# An antibody Fv meets a C_GCAxxG_C_C family protein

The starting design is an antibody Fv that sits across helices and loops of a C_GCAxxG_C_C family protein.

Target: MSRVDLAVARFKEGFSCSQAVLSTYGAQFGLDHETTLRLACAFGGGMGRMAMTCGAVTGAFMVIGLKHGRTRIHNEERRERTYELAREFTKRFISRNGSIICKDLLGCDISTPDGIRIAREEGIIATLCPKLVQDAAEIVEGIL

Starting design: VH: QVQLQESGPGLVKPSQTLSLTCSFSGFSELFKFYSDGWIRQPSGKGLEWLAYINSEGYTLYNPSLKSRLTISKDTSKNQVSLKITSVTAADTAVYFCARFRPLGFQYWGQGTLVTVSS VL: DIQMTQSTSSLSASVGDRVTITCRASQRISKFVAWYQQKPGKAVKLLIYYASKLQSGVPSRFSGSGSGTDYTLTISSLQQEDFATYFCQQNYDFPLTFGQGTKLEIK

Computed backbone of the complex, before any changes:
């Protein structure tokens, strides 16, 4: 089972997109499984179900940061490389999916009761969101 | 009752710019997060996707035509527009606007014929 | 670019027949397939999305199936109003692409 398949399986099991991506890729950088789930949890539903940036994208950003992020304020080279990789991830994700924003991706605003109802009735989360996780995982593997 | 209405010039001379407008009506506020696109069909042929614009204004284009295409939207008028520069006879087609829900184009206009005549 | 191939350009059938129209993707597309009906002078109509989900207002005689690269649209008992051209379309990746169409004609 590839890590991409594992990330998709974790989403289908019930974890958020952000949890699925971070928990799958964070272990190789020394982050324990429970910490990855706690850290990523607030990014679900496009950040606390505000239907903003997709959790698959924010999860991938956290993975990029784990590998490339600076830990000293004067390390401008690492900061700029991390930003550059985040922009490259975003470019590739948008070219495959048309947006990074949850409400645009789903075509409804899940921060509202009506938007959640539409998403559930049409089955959009169960069908589209696994693909968003798959795309994010594939792209992050290509740029790490 | 939802409607999409294409408006176009009917006839365009080669090398000129083809401009199309799609007007949307009857959509409730629950449908404000659609993406919109243009699809064309030359006579007796299949459908070709041209362009996509999302509710945030991000655009994607068919790479076979991308240097000639511009899609834009005017949310105050509920309109989406397409321009195709440097047209040739190969651009003669019926042009459809359509509103995309994730997983498919749920709503289509009836199409407008544009003929490029030399 | 993902090519969608409908190998049959036209089919002849009678009212009451069961009809199957096929579509093959040039790569795996994870069921991100929609099916459309086109009649002259009318707006194109979405029938099926995500390979097998029936669009609201579409008669239950229409069904879709498939996985991987091979997808089908089935009309279980053909009606007079079903004579039209049918297109498959992938929305797995951009550019969005359509099959060539299958014209269903009265026998």
């Amino acid at each position: 089972m590839s890590r991409v398949d594992l990330a998709v399986a974790r989403f289908k099991e019930g974890f958020s997109c952000s949890q699925a991506v971070l928990s799958t890729y964070g272990a190789q950088f020394g982050l324990d499984h429970e910490t990855t789930l706690r850290l990523a949890c607030a990014f679900g539903g496009g950040m606390g179900r505000m239907a903003m940036t997709c959790g698959a994208v924010t999860g991938a950003f956290m993975v990029i940061g784990l590998k490339h992020g600076r830990t000293r304020i004067h390390n401008e080279e690492r900061r700029e490389r991390t930003y550059e990789l985040a922009r490259e991830f975003t470019k590739r994700f948008i070219s495959r999916n048309g947006s990074i924003i949850c409400k645009d991706l789903l075509g409804c605003d899940i921060s509202t009761p009506d938007g959640i109802r539409i998403a559930r009735e049409e089955g959009i989360i169960a069908t589209l969101c696994p693909k968003l996780v798959q795309d994010a995982a594939e792209i992050v593997e290509g740029i790490l | 009752q939802v409607q999409l209405q294409e408006s176009g010039p009917g006839l365009v001379k080669p090398s000129q710019t083809l401009s199309l407008t799609c007007s949307f009506s009857g959509f409730s506020e629950l449908f404000k997060f659609y993406s919109d696109g243009w699809i064309r069909q030359p006579s007796g042929k299949g459908l070709e996707w041209l362009a996509y614009i999302n509710s945030e204004g991000y655009t994607l284009y068919n790479p076979s035509l991308k240097s000639r295409l511009t899609i834009s939207k005017d949310t105050s008028k509920n309109q989406v527009s397409l321009k195709i520069t440097s047209v040739t006879a190969a651009d003669t087609a019926v042009y459809f606007c359509a509103r995309f829900r994730p997983l498919g184009f749920q709503y289509w206009g009836q199409g407008t014929l544009v003929t490029v005549s030399s | 670019d993902i090519q969608m191939t409908q190998s049959t350009s036209s089919l002849s059938a009678s009212v009451g027949d069961r009809v199957t129209i096929t579509c093959r993707a040039s790569q795996r597309i994870s069921k991100f397939v929609a099916w459309y009906q086109q009649k002259p002078g009318k707006a194109v109509k979405l029938l099926i999305y995500y390979a097998s989900k029936l669009q609201s207002g579409v008669p239950s005689r229409f069904s879709g199936s498939g996985s991987g690269t091979d997808y089908t649209l089935t009309i279980s008992s053909l009606q007079q109003e079903d004579f039209a051209t049918y297109f498959c379309q992938q929305n797995y990746d951009f550019p969005l692409t359509f099959g060539q169409g299958t014209k269903l004609e009265i026998k």

Binder residues carry H: or L: for the heavy or light chain, and target residues have no prefix. Numbering is sequential along each chain, not an antibody scheme. All structures and binding outcomes here are computed predictions, not measurements.

The heavy chain covers the stretch around D104. H:F33 rests against K103 and the G107 to D109 loop, while H:R101 forms a salt bridge with E122. Light-chain aromatics lie along T127, L128 and K131, and L:F94 reaches R96 and N97. Each variant is built on the best design so far, called the reference.

## The aromatic contacts

The first variant changes F to D at position H:33, Y to Q at H:52 and Y to A at L:92. With these present, the binder's predicted hold loosens sharply.

H:D33 hydrogen-bonds to the D109 backbone but leaves K103, H:Q52 loses G98, and L:A92 keeps only its backbone bond to K131. Removing three rings probably costs more packing than the new bond repays.

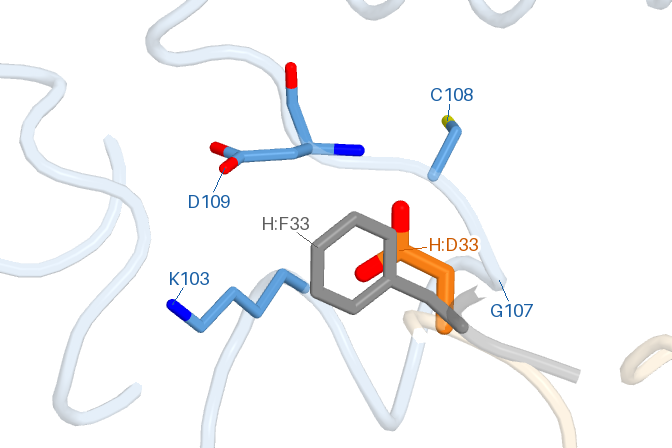
F to D at H:33 beside K103 and G107 to D109, with the old side chain gray, the new one orange and target residues blue. Each close-up shows one of several predicted models, with close polar atoms joined by dashes; some don't hold up in repeat predictions, and the text doesn't count them.

The variant with F to G at H:33, S to G at H:55 and Y to K at L:50 loses predicted affinity.

Glycine has no side chain, so H:33 now only grazes K103 and G107, and H:55 gives up its hydrogen bond to D104. L:K50 still touches T127, making the glycines the likelier cause.

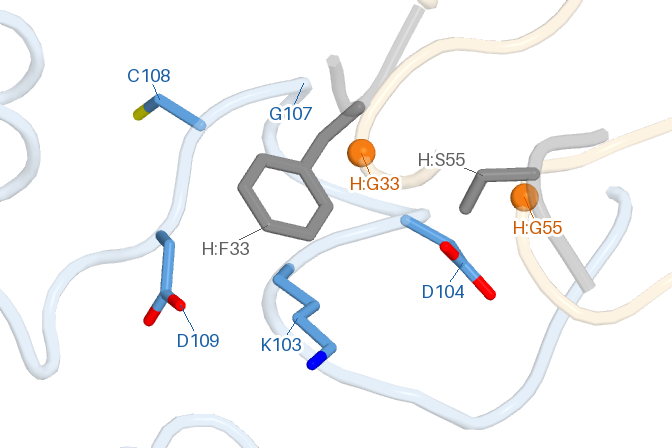
F to G at H:33 and S to G at H:55, near K103, D104 and G107 to D109.

## Around D104, E122 and D135

Changing E to S at H:56, K to R at L:53 and D to H at L:93 should make binding tighter. This variant becomes the reference.

H:E56 holds a negative charge near D104, whereas serine hydrogen-bonds to it. L:R53 turns a glancing contact with T127 into a hydrogen bond. Where L:D93 only brushes S95 and R96, histidine lies against R96 and bonds to D135. Removing acids near target acids plausibly helps, though no mutation is tested alone.

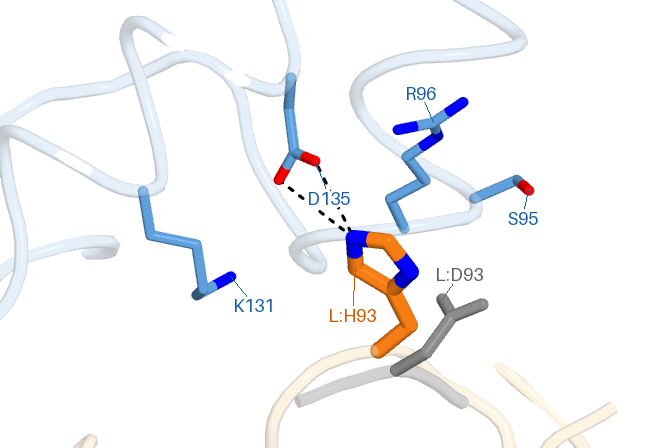
D to H at L:93, with S95, R96, K131 and D135.

Swap in Y to P at H:58, R to N at H:101 and L to N at H:103, and the modelled binder ends up much weaker.

Proline touches D104 instead of I94 and S99. Both asparagines find hydrogen bonds, but the E122 salt bridge and the leucine's contact with L128 disappear. Small amides seem poor substitutes for a charge pair and hydrophobic packing.

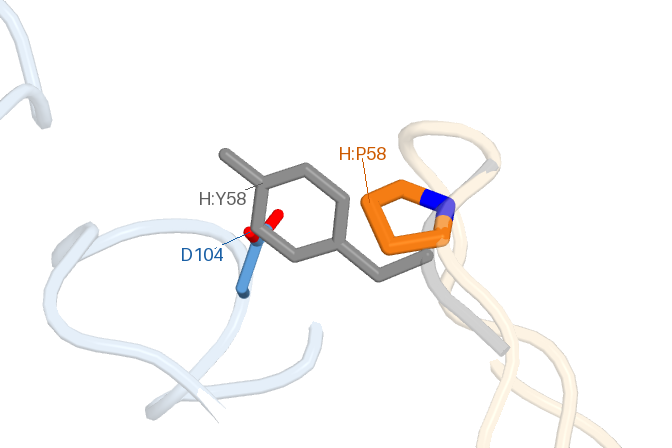
Y to P at H:58 near D104, with the old binder laid onto the new pose.

With S to Y at H:56, R back to K at L:53 and H to Y at L:93, the computed grip slackens greatly.

The hydrogen bonds these positions make to D104, T127 and D135 all go. H:Y56 bonds to D109 and L:Y93 to R96 instead, but these new partners apparently do not compensate.

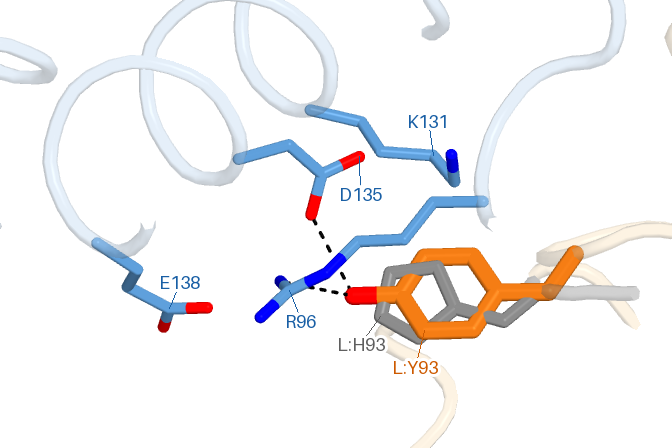
H to Y at L:93, among R96, K131, D135 and E138.

The variant carrying L to A at H:60, R to A at H:101 and F to Y at L:32 is predicted to lose much of its affinity.

L:Y32 keeps its packing and adds a bond to the T127 backbone, while H:60 has only faint contacts to lose. H:A101 cannot reach E122, which again points to the salt bridge, although H:N54 also loses its bond to G98.

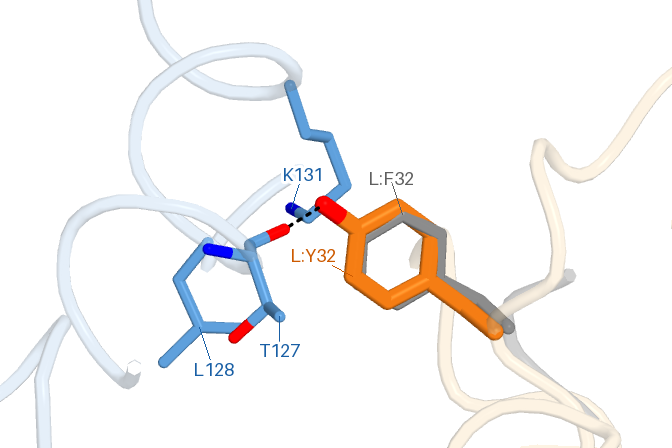
F to Y at L:32, against T127, L128 and K131.

## Along G98 to D109

Introducing N to Y at H:54, Y to W at H:58 and H to E at L:93 is expected to weaken binding.

H:W58 takes over the G98 backbone bond from H:54 but leaves I94 and S99. Nearby, H:Y52 loses G98 and H:S55 its bond to D104, suggesting that the larger rings crowd the loop. L:E93 drops the bond to D135, a fellow acid.

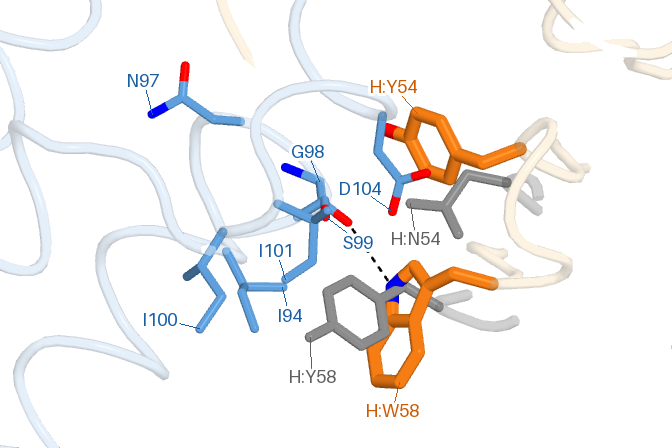
N to Y at H:54 and Y to W at H:58, near I94, N97 to I101 and D104.

Put in F to Y at H:33, S to K at H:56 and L to F at H:103, and the predicted result is a far weaker binder.

H:Y33 adds a hydrogen bond to D109, and H:F103 trades L128 for I124. Despite its opposite charge, H:K56 only skims D104, where serine makes a hydrogen bond. Packing elsewhere against D114, S99 and T127 also slips.

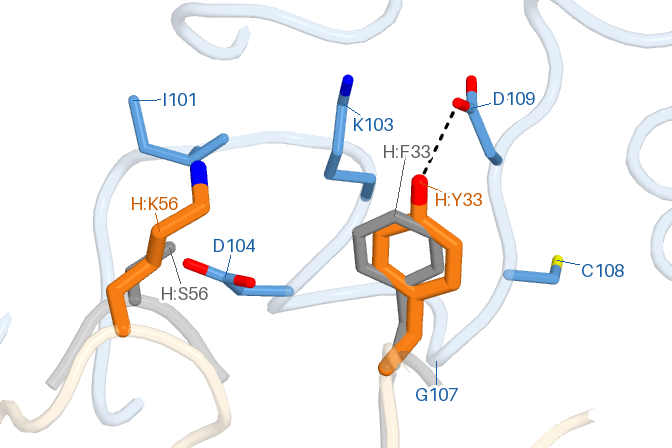
F to Y at H:33 and S to K at H:56, with I101, K103, D104 and G107 to D109.

Given F to Y at H:33, Y to W at H:34 and L to F at H:103, the modelled hold tightens. All three mutations join the reference.

H:Y33 covers G107 and C108 as well as K103 and D109. H:34, previously out of contact, now brushes G107, and H:F103 again meets I124 and T127. The previous variant shares two of these mutations, so the difference lies in keeping H:S56, adding H:W34, or both.

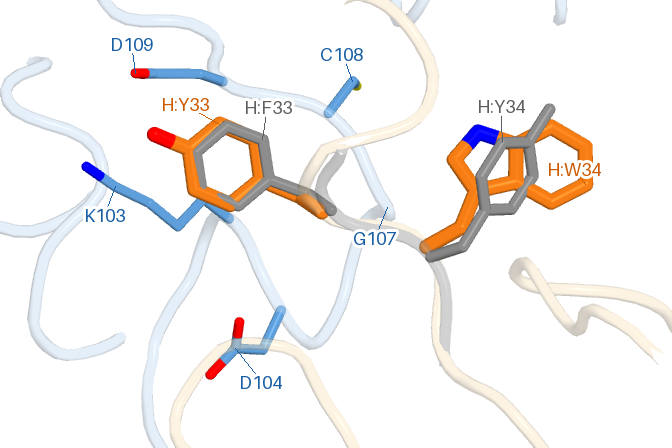
F to Y at H:33 and Y to W at H:34, beside K103, D104 and G107 to D109.

The variant combining Y to M at H:33, F to Y at L:32 and Y to D at L:92 suffers a large drop in computed affinity.

Methionine misses D109, L:Y32 gains backbone bonds but leaves L128, and L:D92 no longer lies against K131, keeping just the backbone bond. L:H93 also loses its bond to D135. Added polarity again appears not to make up for lost packing.

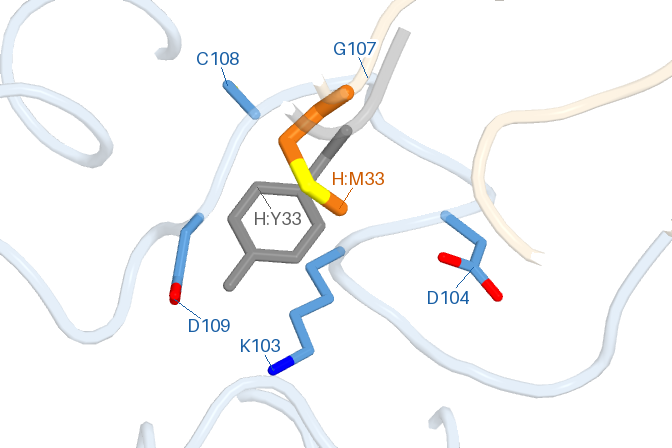
Y to M at H:33, facing K103, D104 and G107 to D109.

## The I94 to S99 patch and its neighbours

Mutating Y to I at H:58, S to N at L:30 and K to G at L:31 should leave predicted binding about the same. The reference stays.

Isoleucine touches I94 and S99 as tyrosine does, so a ring seems optional there. L:N30 gains a hydrogen bond to Q134 without evident net benefit, and L:31 has no steady contact either way.

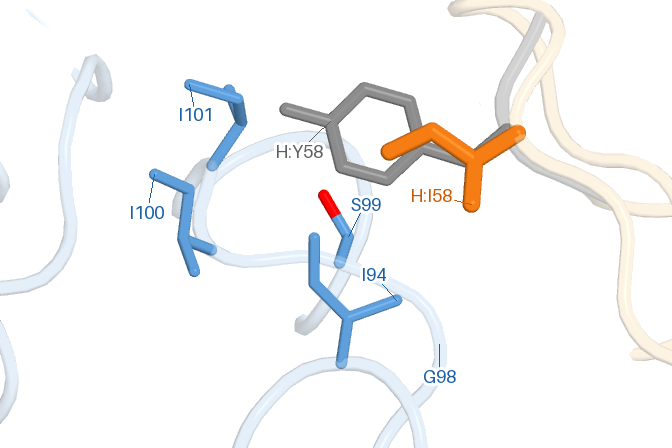
Y to I at H:58, next to I94 and G98 to I101.

Swap in S to Q at H:56, F to Q at H:103 and F to D at L:94, and the binder comes out far weaker in the prediction.

H:Q56 loses the D104 bond, and H:Q103 retains only slight contact with I124 and T127. In the reference, L:F94 covers N97 and G98 and bonds backbone to backbone with R96. Aspartate does neither, so the ring may help seat that backbone.

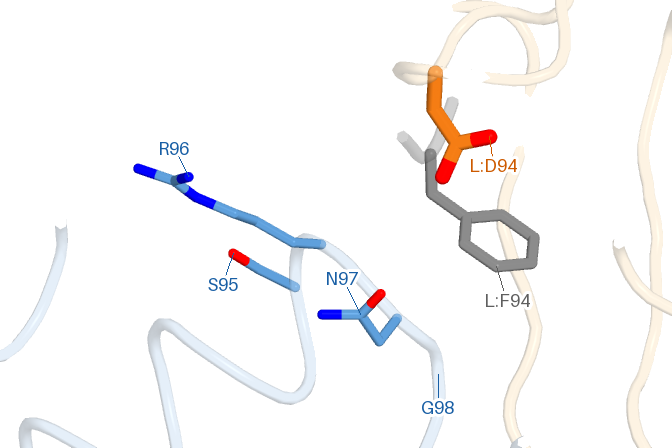
F to D at L:94, alongside S95 to G98.

Once Y to F at H:33, S to Y at H:56 and Y to F at H:58 are in place, the expected hold loosens greatly.

Without their hydroxyls, H:33 keeps only K103 and H:58 only I94. H:Y56 touches I101 instead of bonding to D104. Every variant that replaces H:S56 fares much worse, suggesting a need for a small polar group, though other mutations always come along.

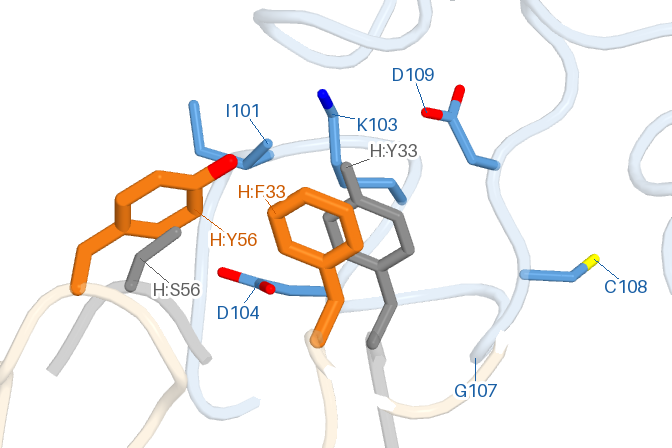
Y to F at H:33 and S to Y at H:56, with I101, K103, D104 and G107 to D109.

The variant with Y to H at H:52, Y to D at H:58 and F to Q at L:94 loses a great deal of modelled affinity.

H:H52 leaves G98, and L:Q94 gives up both the packing and the R96 backbone bond. H:D58 abandons I94 and S99 and brings a negative charge near D104, where repulsion is likely.

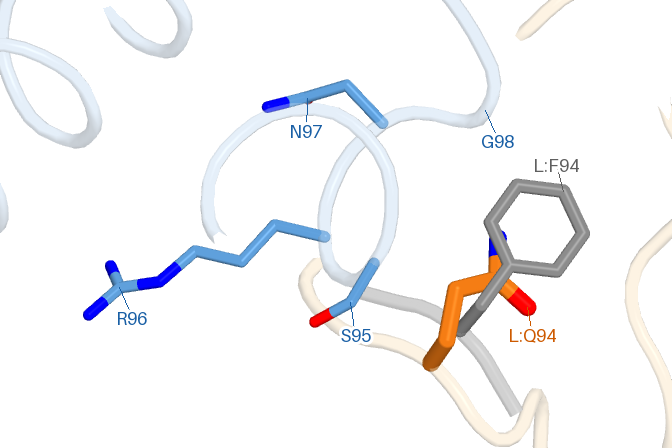
F to Q at L:94, alongside S95 to G98.

## What this surface wants

The best design carries E to S at H:56, K to R at L:53 and D to H at L:93, followed by F to Y at H:33, Y to W at H:34 and L to F at H:103. It is predicted to bind far better than the start, with a confidently modelled interface.

Final design: VH: QVQLQESGPGLVKPSQTLSLTCSFSGFSELFKYWSDGWIRQPSGKGLEWLAYINSSGYTLYNPSLKSRLTISKDTSKNQVSLKITSVTAADTAVYFCARFRPFGFQYWGQGTLVTVSS VL: DIQMTQSTSSLSASVGDRVTITCRASQRISKFVAWYQQKPGKAVKLLIYYASRLQSGVPSRFSGSGSGTDYTLTISSLQQEDFATYFCQQNYHFPLTFGQGTKLEIK

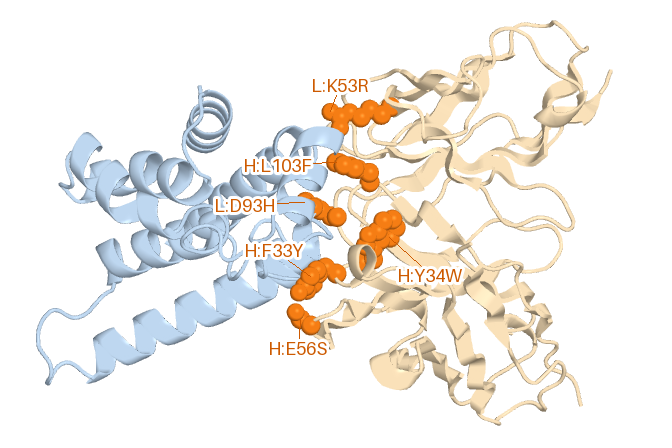
The final complex, with the target pale blue, the binder pale orange and side chains that differ from the start as orange spheres.

Because mutations come in groups, each position's preference is an inference. The predictions favor aromatic packing: H:Y33 over K103 and G107 to D109, H:Y52 and L:F94 around G98, L:F32 and L:Y92 at K131, and H:F103 against I124 and T127. At H:58, either tyrosine or isoleucine can cover I94 and S99.

They also favor a fitting partner for the target's acids: serines at H:55 and H:56 for D104, arginine at H:101 for E122, and histidine at L:93 for D135. H:N54 and L:R53 add bonds to the backbones of G98 and E122.

They disfavor acids near D104, bulky residues at H:56, and small or polar replacements for the packing rings, even when those bring a new hydrogen bond.